Scientist: How can a small helical binder cover exposed aromatic and aliphatic side chains while also satisfying the polar groups around them? That is the problem at this site on a YybH family protein from an unclassified Pseudomonas.

The target sequence: MSRQNPVLSASNAWIEHFNQGDASACAAGYSEDASLAAAPFGRFSGREAIHGFWQNILDLGFSNLTYHDVRLHVIDEDSALLSANWSMNKASGVISKELWVRGADNTWRLAEDDFTVLAQFAEPPAEHK

The starting minibinder: DEDELEEKLAEFLEKLIAMMERGSKSDSKAAREQFEFAENMMKFIMEKVEEGDEEALRRFLFN

A model of the two together, with the target as the first chain:
Amino acid sequence: MSRQNPVLSASNAWIEHFNQGDASACAAGYSEDASLAAAPFGRFSGREAIHGFWQNILDLGFSNLTYHDVRLHVIDEDSALLSANWSMNKASGVISKELWVRGADNTWRLAEDDFTVLAQFAEPPAEHK
Amino acid sequence: DEDELEEKLAEFLEKLIAMMERGSKSDSKAAREQFEFAENMMKFIMEKVEEGDEEALRRFLFN
Repeated sequence: MSRQNPVLSASNAWIEHFNQGDASACAAGYSEDASLAAAPFGRFSGREAIHGFWQNILDLGFSNLTYHDVRLHVIDEDSALLSANWSMNKASGVISKELWVRGADNTWRLAEDDFTVLAQFAEPPAEHK
Repeated sequence: DEDELEEKLAEFLEKLIAMMERGSKSDSKAAREQFEFAENMMKFIMEKVEEGDEEALRRFLFN
């Protein structure tokens, strides 16, 4: 049984925090000086702003996040790029870039996050890849 | 049933207006970003209203 890539484990944990409605845990998954570009909603710099963004998203009733067609490009032992398609109850779109970095505390966090809403979903996405 | 849709839309818009009001009370970067978020979300939902696709709007507001 092969060991799961630590970036994929961190990404899955982040998704679970979102689906639990925990904006604070979502923000903790970012580096302190991280940047988030969330088209069309805006750009957010630093953990505090990113916390507010995810709290606003959750307060507006967005939920049930899944990623599809995940692609991972390992840069080195401390960094990787992830891209995917994503779906939620109210929207779907793409993740063009998630830059995951391993910090001095050995924790993997998002340094850069760039996603785009492409459609408003009328129904939940299918439960397969 | 149309009254329920209008109520849900009003509730959603009220949340956005409250976010914009909170974002306007400070000059901080975070407040400006929250204001921009709410403004962009408002534009997004109003485009759906203008398109007249009641079924899509209902699915968005009730999901």

Colleague: All the structures and effects on binding here are computed, and none is measured in an experiment. Each step is compared with the parent sequence, meaning the best design so far.

Scientist: The binder's Glu33, in helix 2, lies against the target's Arg43 and Phe44 and hydrogen-bonds to the backbone of Ser45. What does E33I do?

Colleague: It ranks far lower, and no reliable bound arrangement emerges. Isoleucine's side chain cannot hydrogen-bond, which may leave that strand edge unsatisfied.

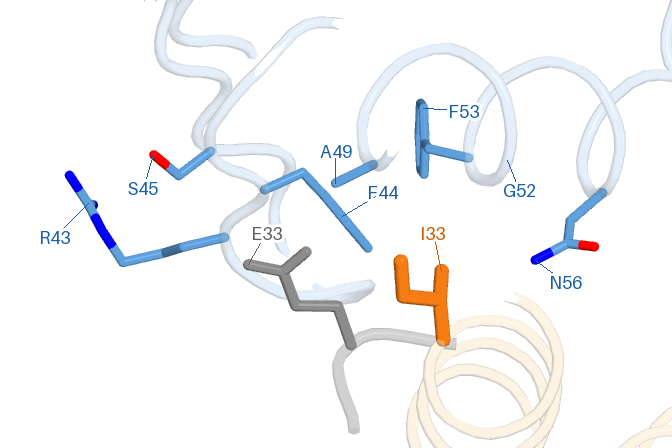
E33I near the target's Arg43, Phe44 and Ser45, with the old side chain gray, the new one orange and target residues blue. Each close-up shows one of several predicted models, with close polar atoms joined by dashes; only those that persist from model to model count as bonds in the text.

Scientist: And E33F, putting a ring in place of the same glutamate?

Colleague: This also ranks far lower, with the binder's placement uncertain. Both hydrophobic replacements suggest that the polar contact matters, so Glu33 stays.

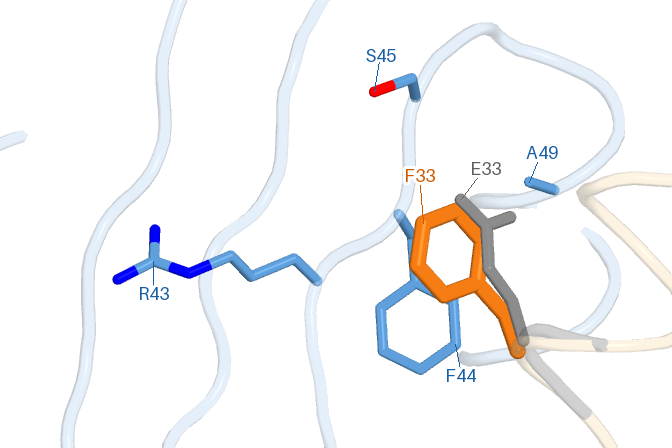
E33F overlaid on the parent's pose, beside the target's Arg43, Phe44 and Ser45.

Scientist: In helix 1, the binder's Phe12 rests on the target's Leu60. How does F12V fare?

Colleague: Far lower than the parent sequence, and the complex cannot be modelled with confidence. Valine may be too short to cover the leucine or support the binder's helices.

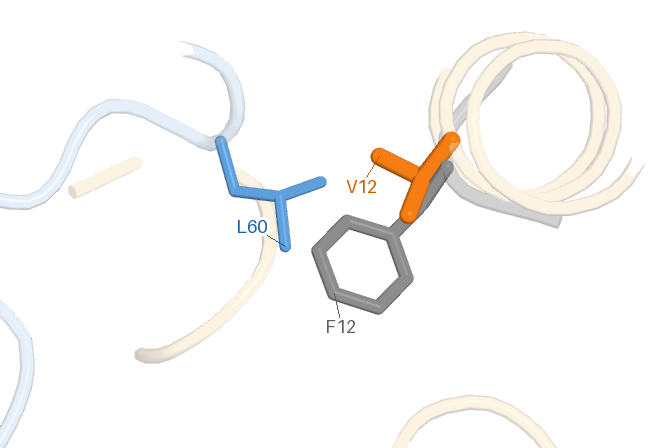
F12V beside the target's Leu60.

Scientist: Gln34, in binder helix 2, hydrogen-bonds to the target's Asn56. What about Q34N?

Colleague: It ranks higher and becomes the parent sequence. Asn34 keeps that bond, adds hydrogen bonds to the backbone of the target's Ala49 and Phe53, and nestles against its Phe44 and Gly52. The shorter amide probably fits better against the target helix, where glycine leaves the backbone accessible.

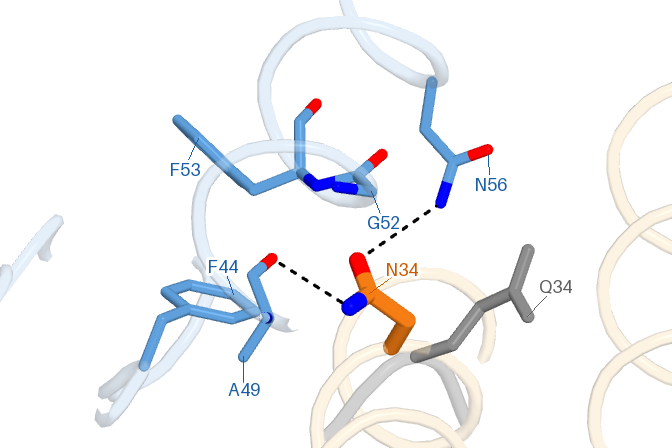
Q34N among the target's Phe44, Ala49, Gly52, Phe53 and Asn56.

Scientist: Farther along that helix, Lys48 now touches the target's Phe121. What happens with K48I?

Colleague: The design ranks higher, so this replacement is carried forward with Asn34. Ile48 sits against the target's Gln120, and the binder's Phe44 gains contacts with the target's Pro40, Phe41 and Val117. A compact nonpolar neighbor may help that ring settle.

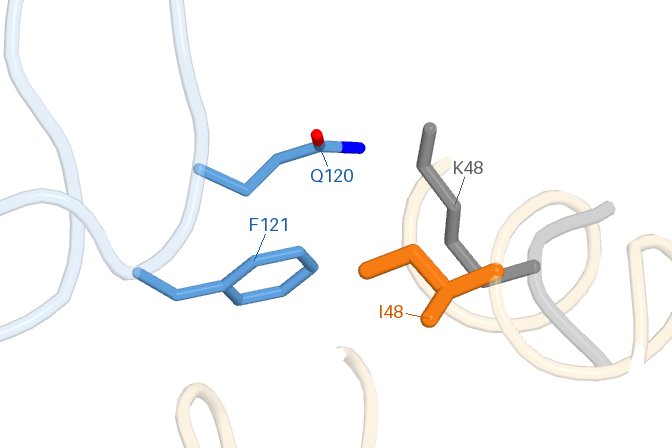
K48I beside the target's Gln120 and Phe121.

Scientist: Ile17, in binder helix 1, has no lasting contact with the target. Does I17R change anything?

Colleague: It ranks about the same and is not kept. Arginine makes no stable contact either, which likely explains the tolerance.

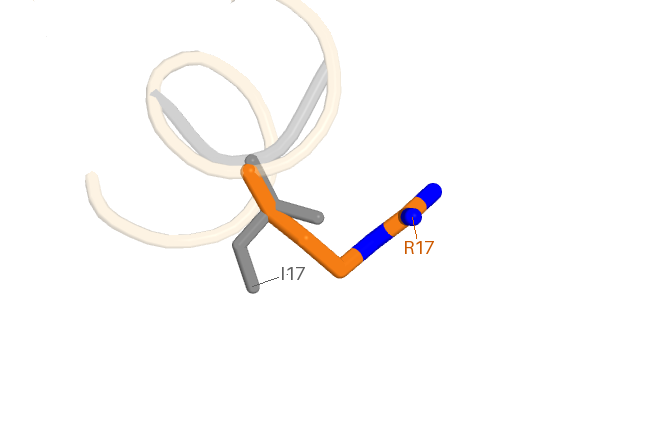
I17R, with no target residue close enough to draw.

Scientist: Glu55, in binder helix 3, is also clear of the target. And E55A?

Colleague: The ranking holds level, and the parent sequence stands. Alanine stays off the interface too, so the charge seems dispensable.

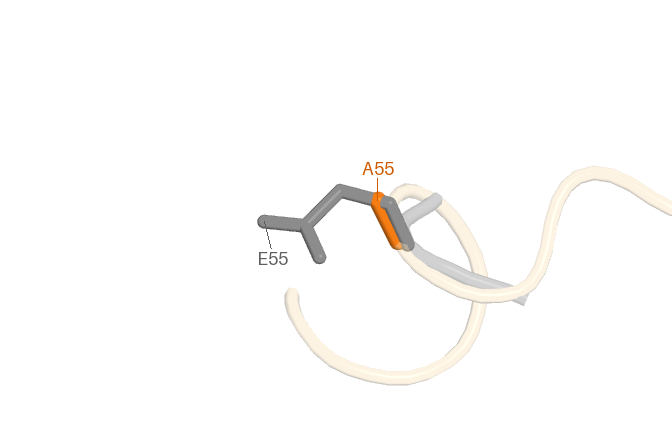
E55A, with no target residue nearby to show.

Scientist: The binder's Phe60, in helix 3, contacts the target's Phe62, Lys90 and Gln120, and its backbone hydrogen-bonds to Lys90. What comes of F60I?

Colleague: It ranks alongside the parent sequence, which stays. Ile60 keeps only the backbone bond, while binder Ile48 loses target Gln120 and binder Leu61 loses its bond to Lys90. The binder's Arg59 may compensate by touching Lys90 and bonding to the backbone of the target's Met88 and Asn89.

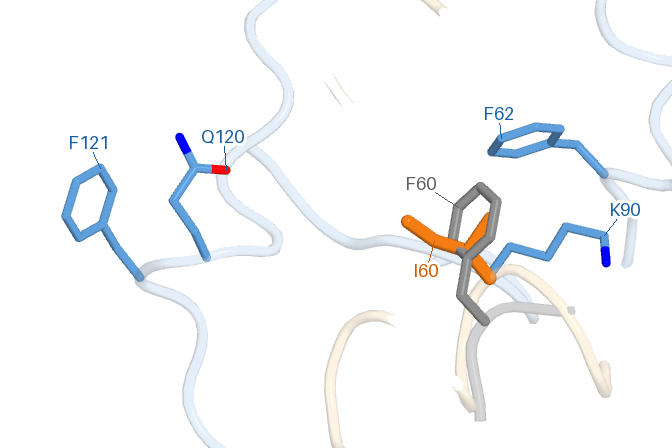
F60I with the target's Phe62, Lys90, Gln120 and Phe121.

Scientist: Phe37, in binder helix 2, is surrounded by the target's Phe41, Phe44, Phe53, Asn56, Ile57 and Leu60. Where does F37I land?

Colleague: It ranks lower. Ile37 no longer reaches Phe41, Ile57 or Leu60. The binder shifts toward the target's Leu118 and Ala119, and its Lys15 and Ala30 lose contacts. Isoleucine apparently cannot fill this greasy hollow as a flat ring does.

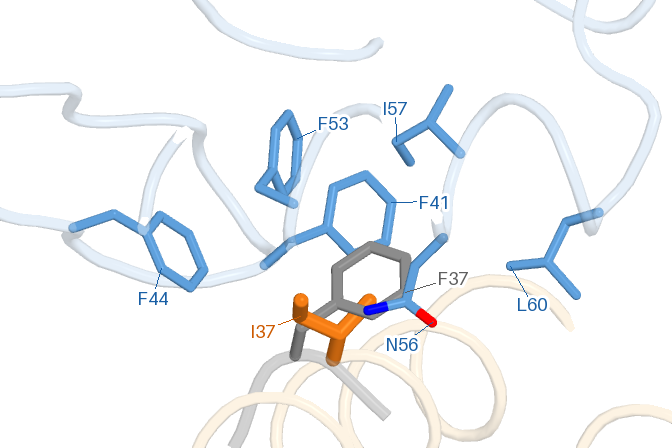
F37I among the target's Phe41, Phe44, Phe53, Asn56, Ile57 and Leu60.

Scientist: The backbone of Leu61, in binder helix 3, hydrogen-bonds to the target's Lys90. What is the effect of L61A?

Colleague: That step ranks far lower. The bond disappears, binder Phe60 stops packing against Lys90, and contacts around the target's Ala119 and Gln120 rearrange. Alanine has the same backbone, so I infer that the leucine side chain holds the end of helix 3 in position.

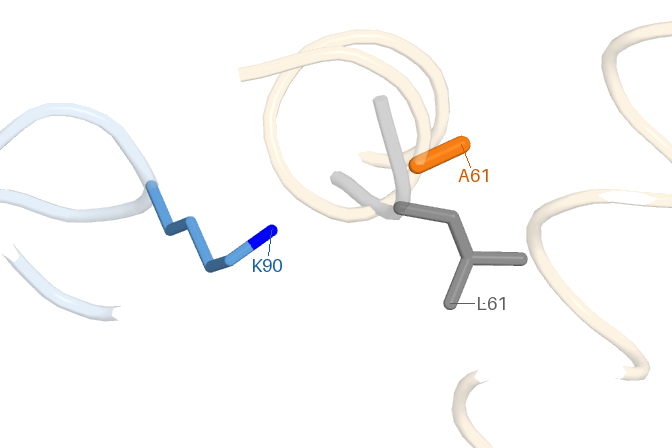
L61A beside the target's Lys90.

Scientist: Nearby, the binder's Arg59 leans on the target's Phe121. How about R59Q?

Colleague: Neither higher nor lower, so arginine remains. Glutamine touches the same ring, suggesting that the contact needs no positive charge.

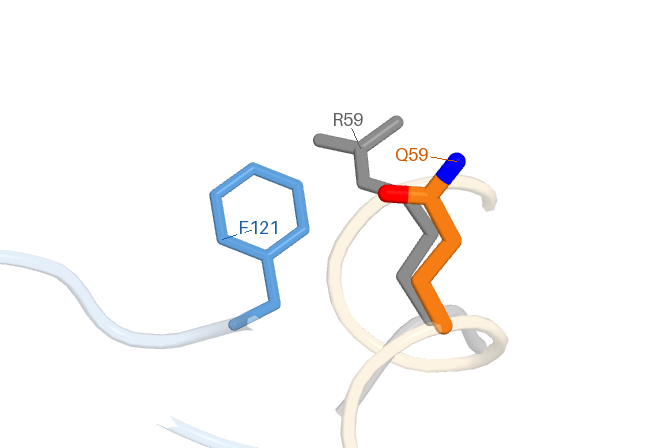
R59Q beside the target's Phe121.

Scientist: Glu51, in binder helix 2, has no persistent partner on the target. What does E51Q bring?

Colleague: An essentially unchanged rank, and the same parent sequence. Glutamine finds no partner either, so removing the charge seems to matter little.

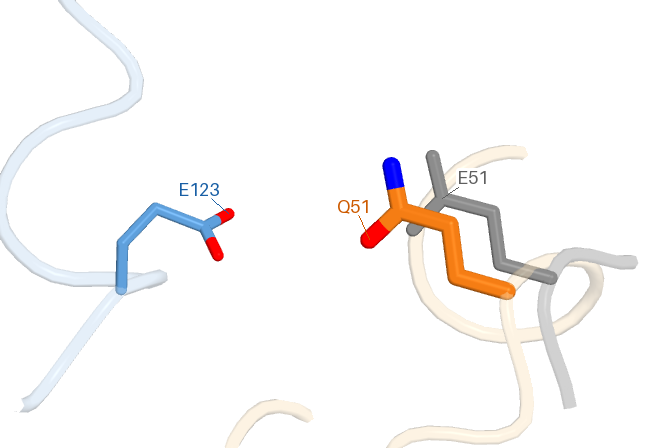
E51Q near the target's Glu123.

Scientist: Met19, in binder helix 1, lies across the target's Asn56 and Leu60. And M19Q?

Colleague: The two rank about equally, and methionine stays. Gln19 gives up Leu60 but still touches Asn56 and hydrogen-bonds to its backbone, plausibly an even trade of packing for polar contact.

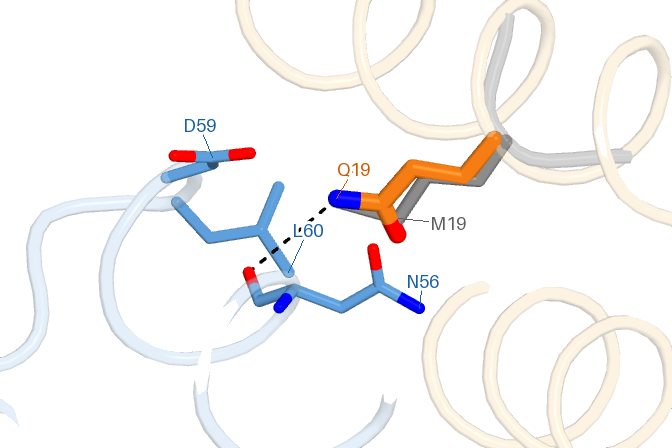
M19Q with the target's Asn56, Asp59 and Leu60.

Scientist: The binder's Phe62, in helix 3, only grazes the target's Lys90. Does F62M matter?

Colleague: Its rank is comparable, so it is not adopted. Methionine's contact is just as faint, and the ring probably contributes little to the interface.

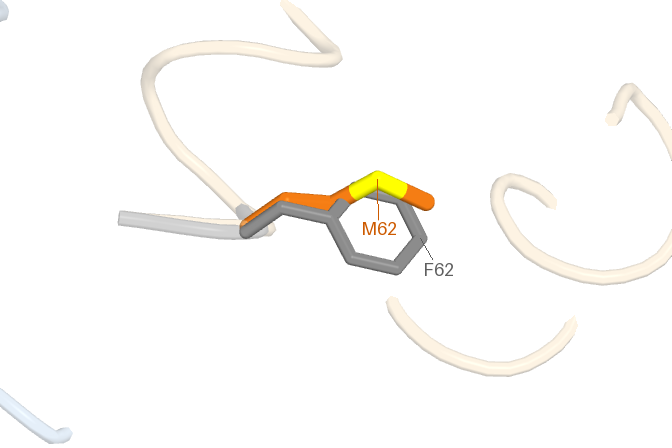
F62M, with no target residue within drawing range.

Scientist: Back to the binder's Phe37, in its largely hydrophobic hollow. What does F37Y give?

Colleague: A design that ranks far lower. Tyr37 keeps the hydrophobic neighbors but loses target Asn56. Binder Met41 also parts from target Leu60, and binder Phe44 from target Pro40 and Val117. The added hydroxyl may be crowded or buried without a partner. Together with the isoleucine result, that suggests a close match to phenylalanine.

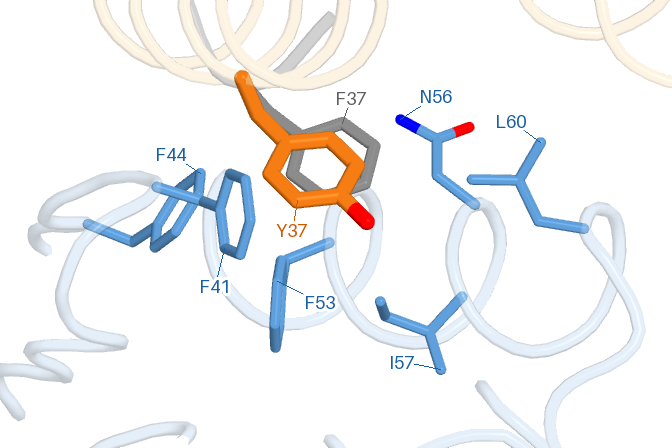
F37Y among the target's Phe41, Phe44, Phe53, Asn56, Ile57 and Leu60.

Scientist: And F12L, where the binder's phenylalanine meets the target's Leu60?

Colleague: It ranks lower, though less severely than valine. Leu12 still touches Leu60, so the contacts alone do not explain the drop. The order of phenylalanine, leucine and valine suggests that bulk helps.

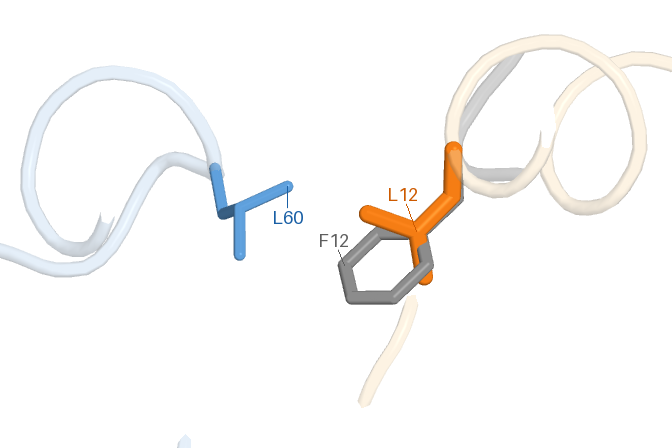
F12L beside the target's Leu60.

Scientist: Which design is best overall?

Colleague: The one carrying Q34N and K48I, which ranks far higher than the start and has a confidently predicted interface.

Its sequence: DEDELEEKLAEFLEKLIAMMERGSKSDSKAARENFEFAENMMKFIMEIVEEGDEEALRRFLFN

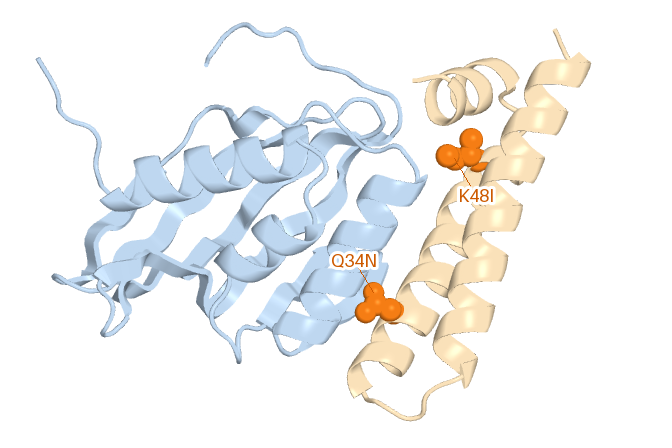
The final complex, with the target pale blue, the binder pale orange and side chains that differ from the start as orange spheres.

Scientist: So what does this target want from a binder?

Colleague: The predictions favor a hydrophobic center with well-placed polar groups beside it. On the binder, that means Phe37 in the aromatic hollow, bulky Phe12 over the target's Leu60, and Ile48 near the target's Gln120. Binder Met41 and Phe44 extend the packing, though neither is tested by replacement. Glu33 bonds to the target's Ser45, the short amide of Asn34 meets the target's helix backbone, and Leu61 appears to position the binder's tail at the target's Lys90.

Binder positions 17, 19, 51, 55, 59, 60 and 62 each tolerate the replacement tried. The predictions argue against hydrophobic side chains at 33, smaller ones at 12 or 61, and either a branched side chain or an added hydroxyl at 37.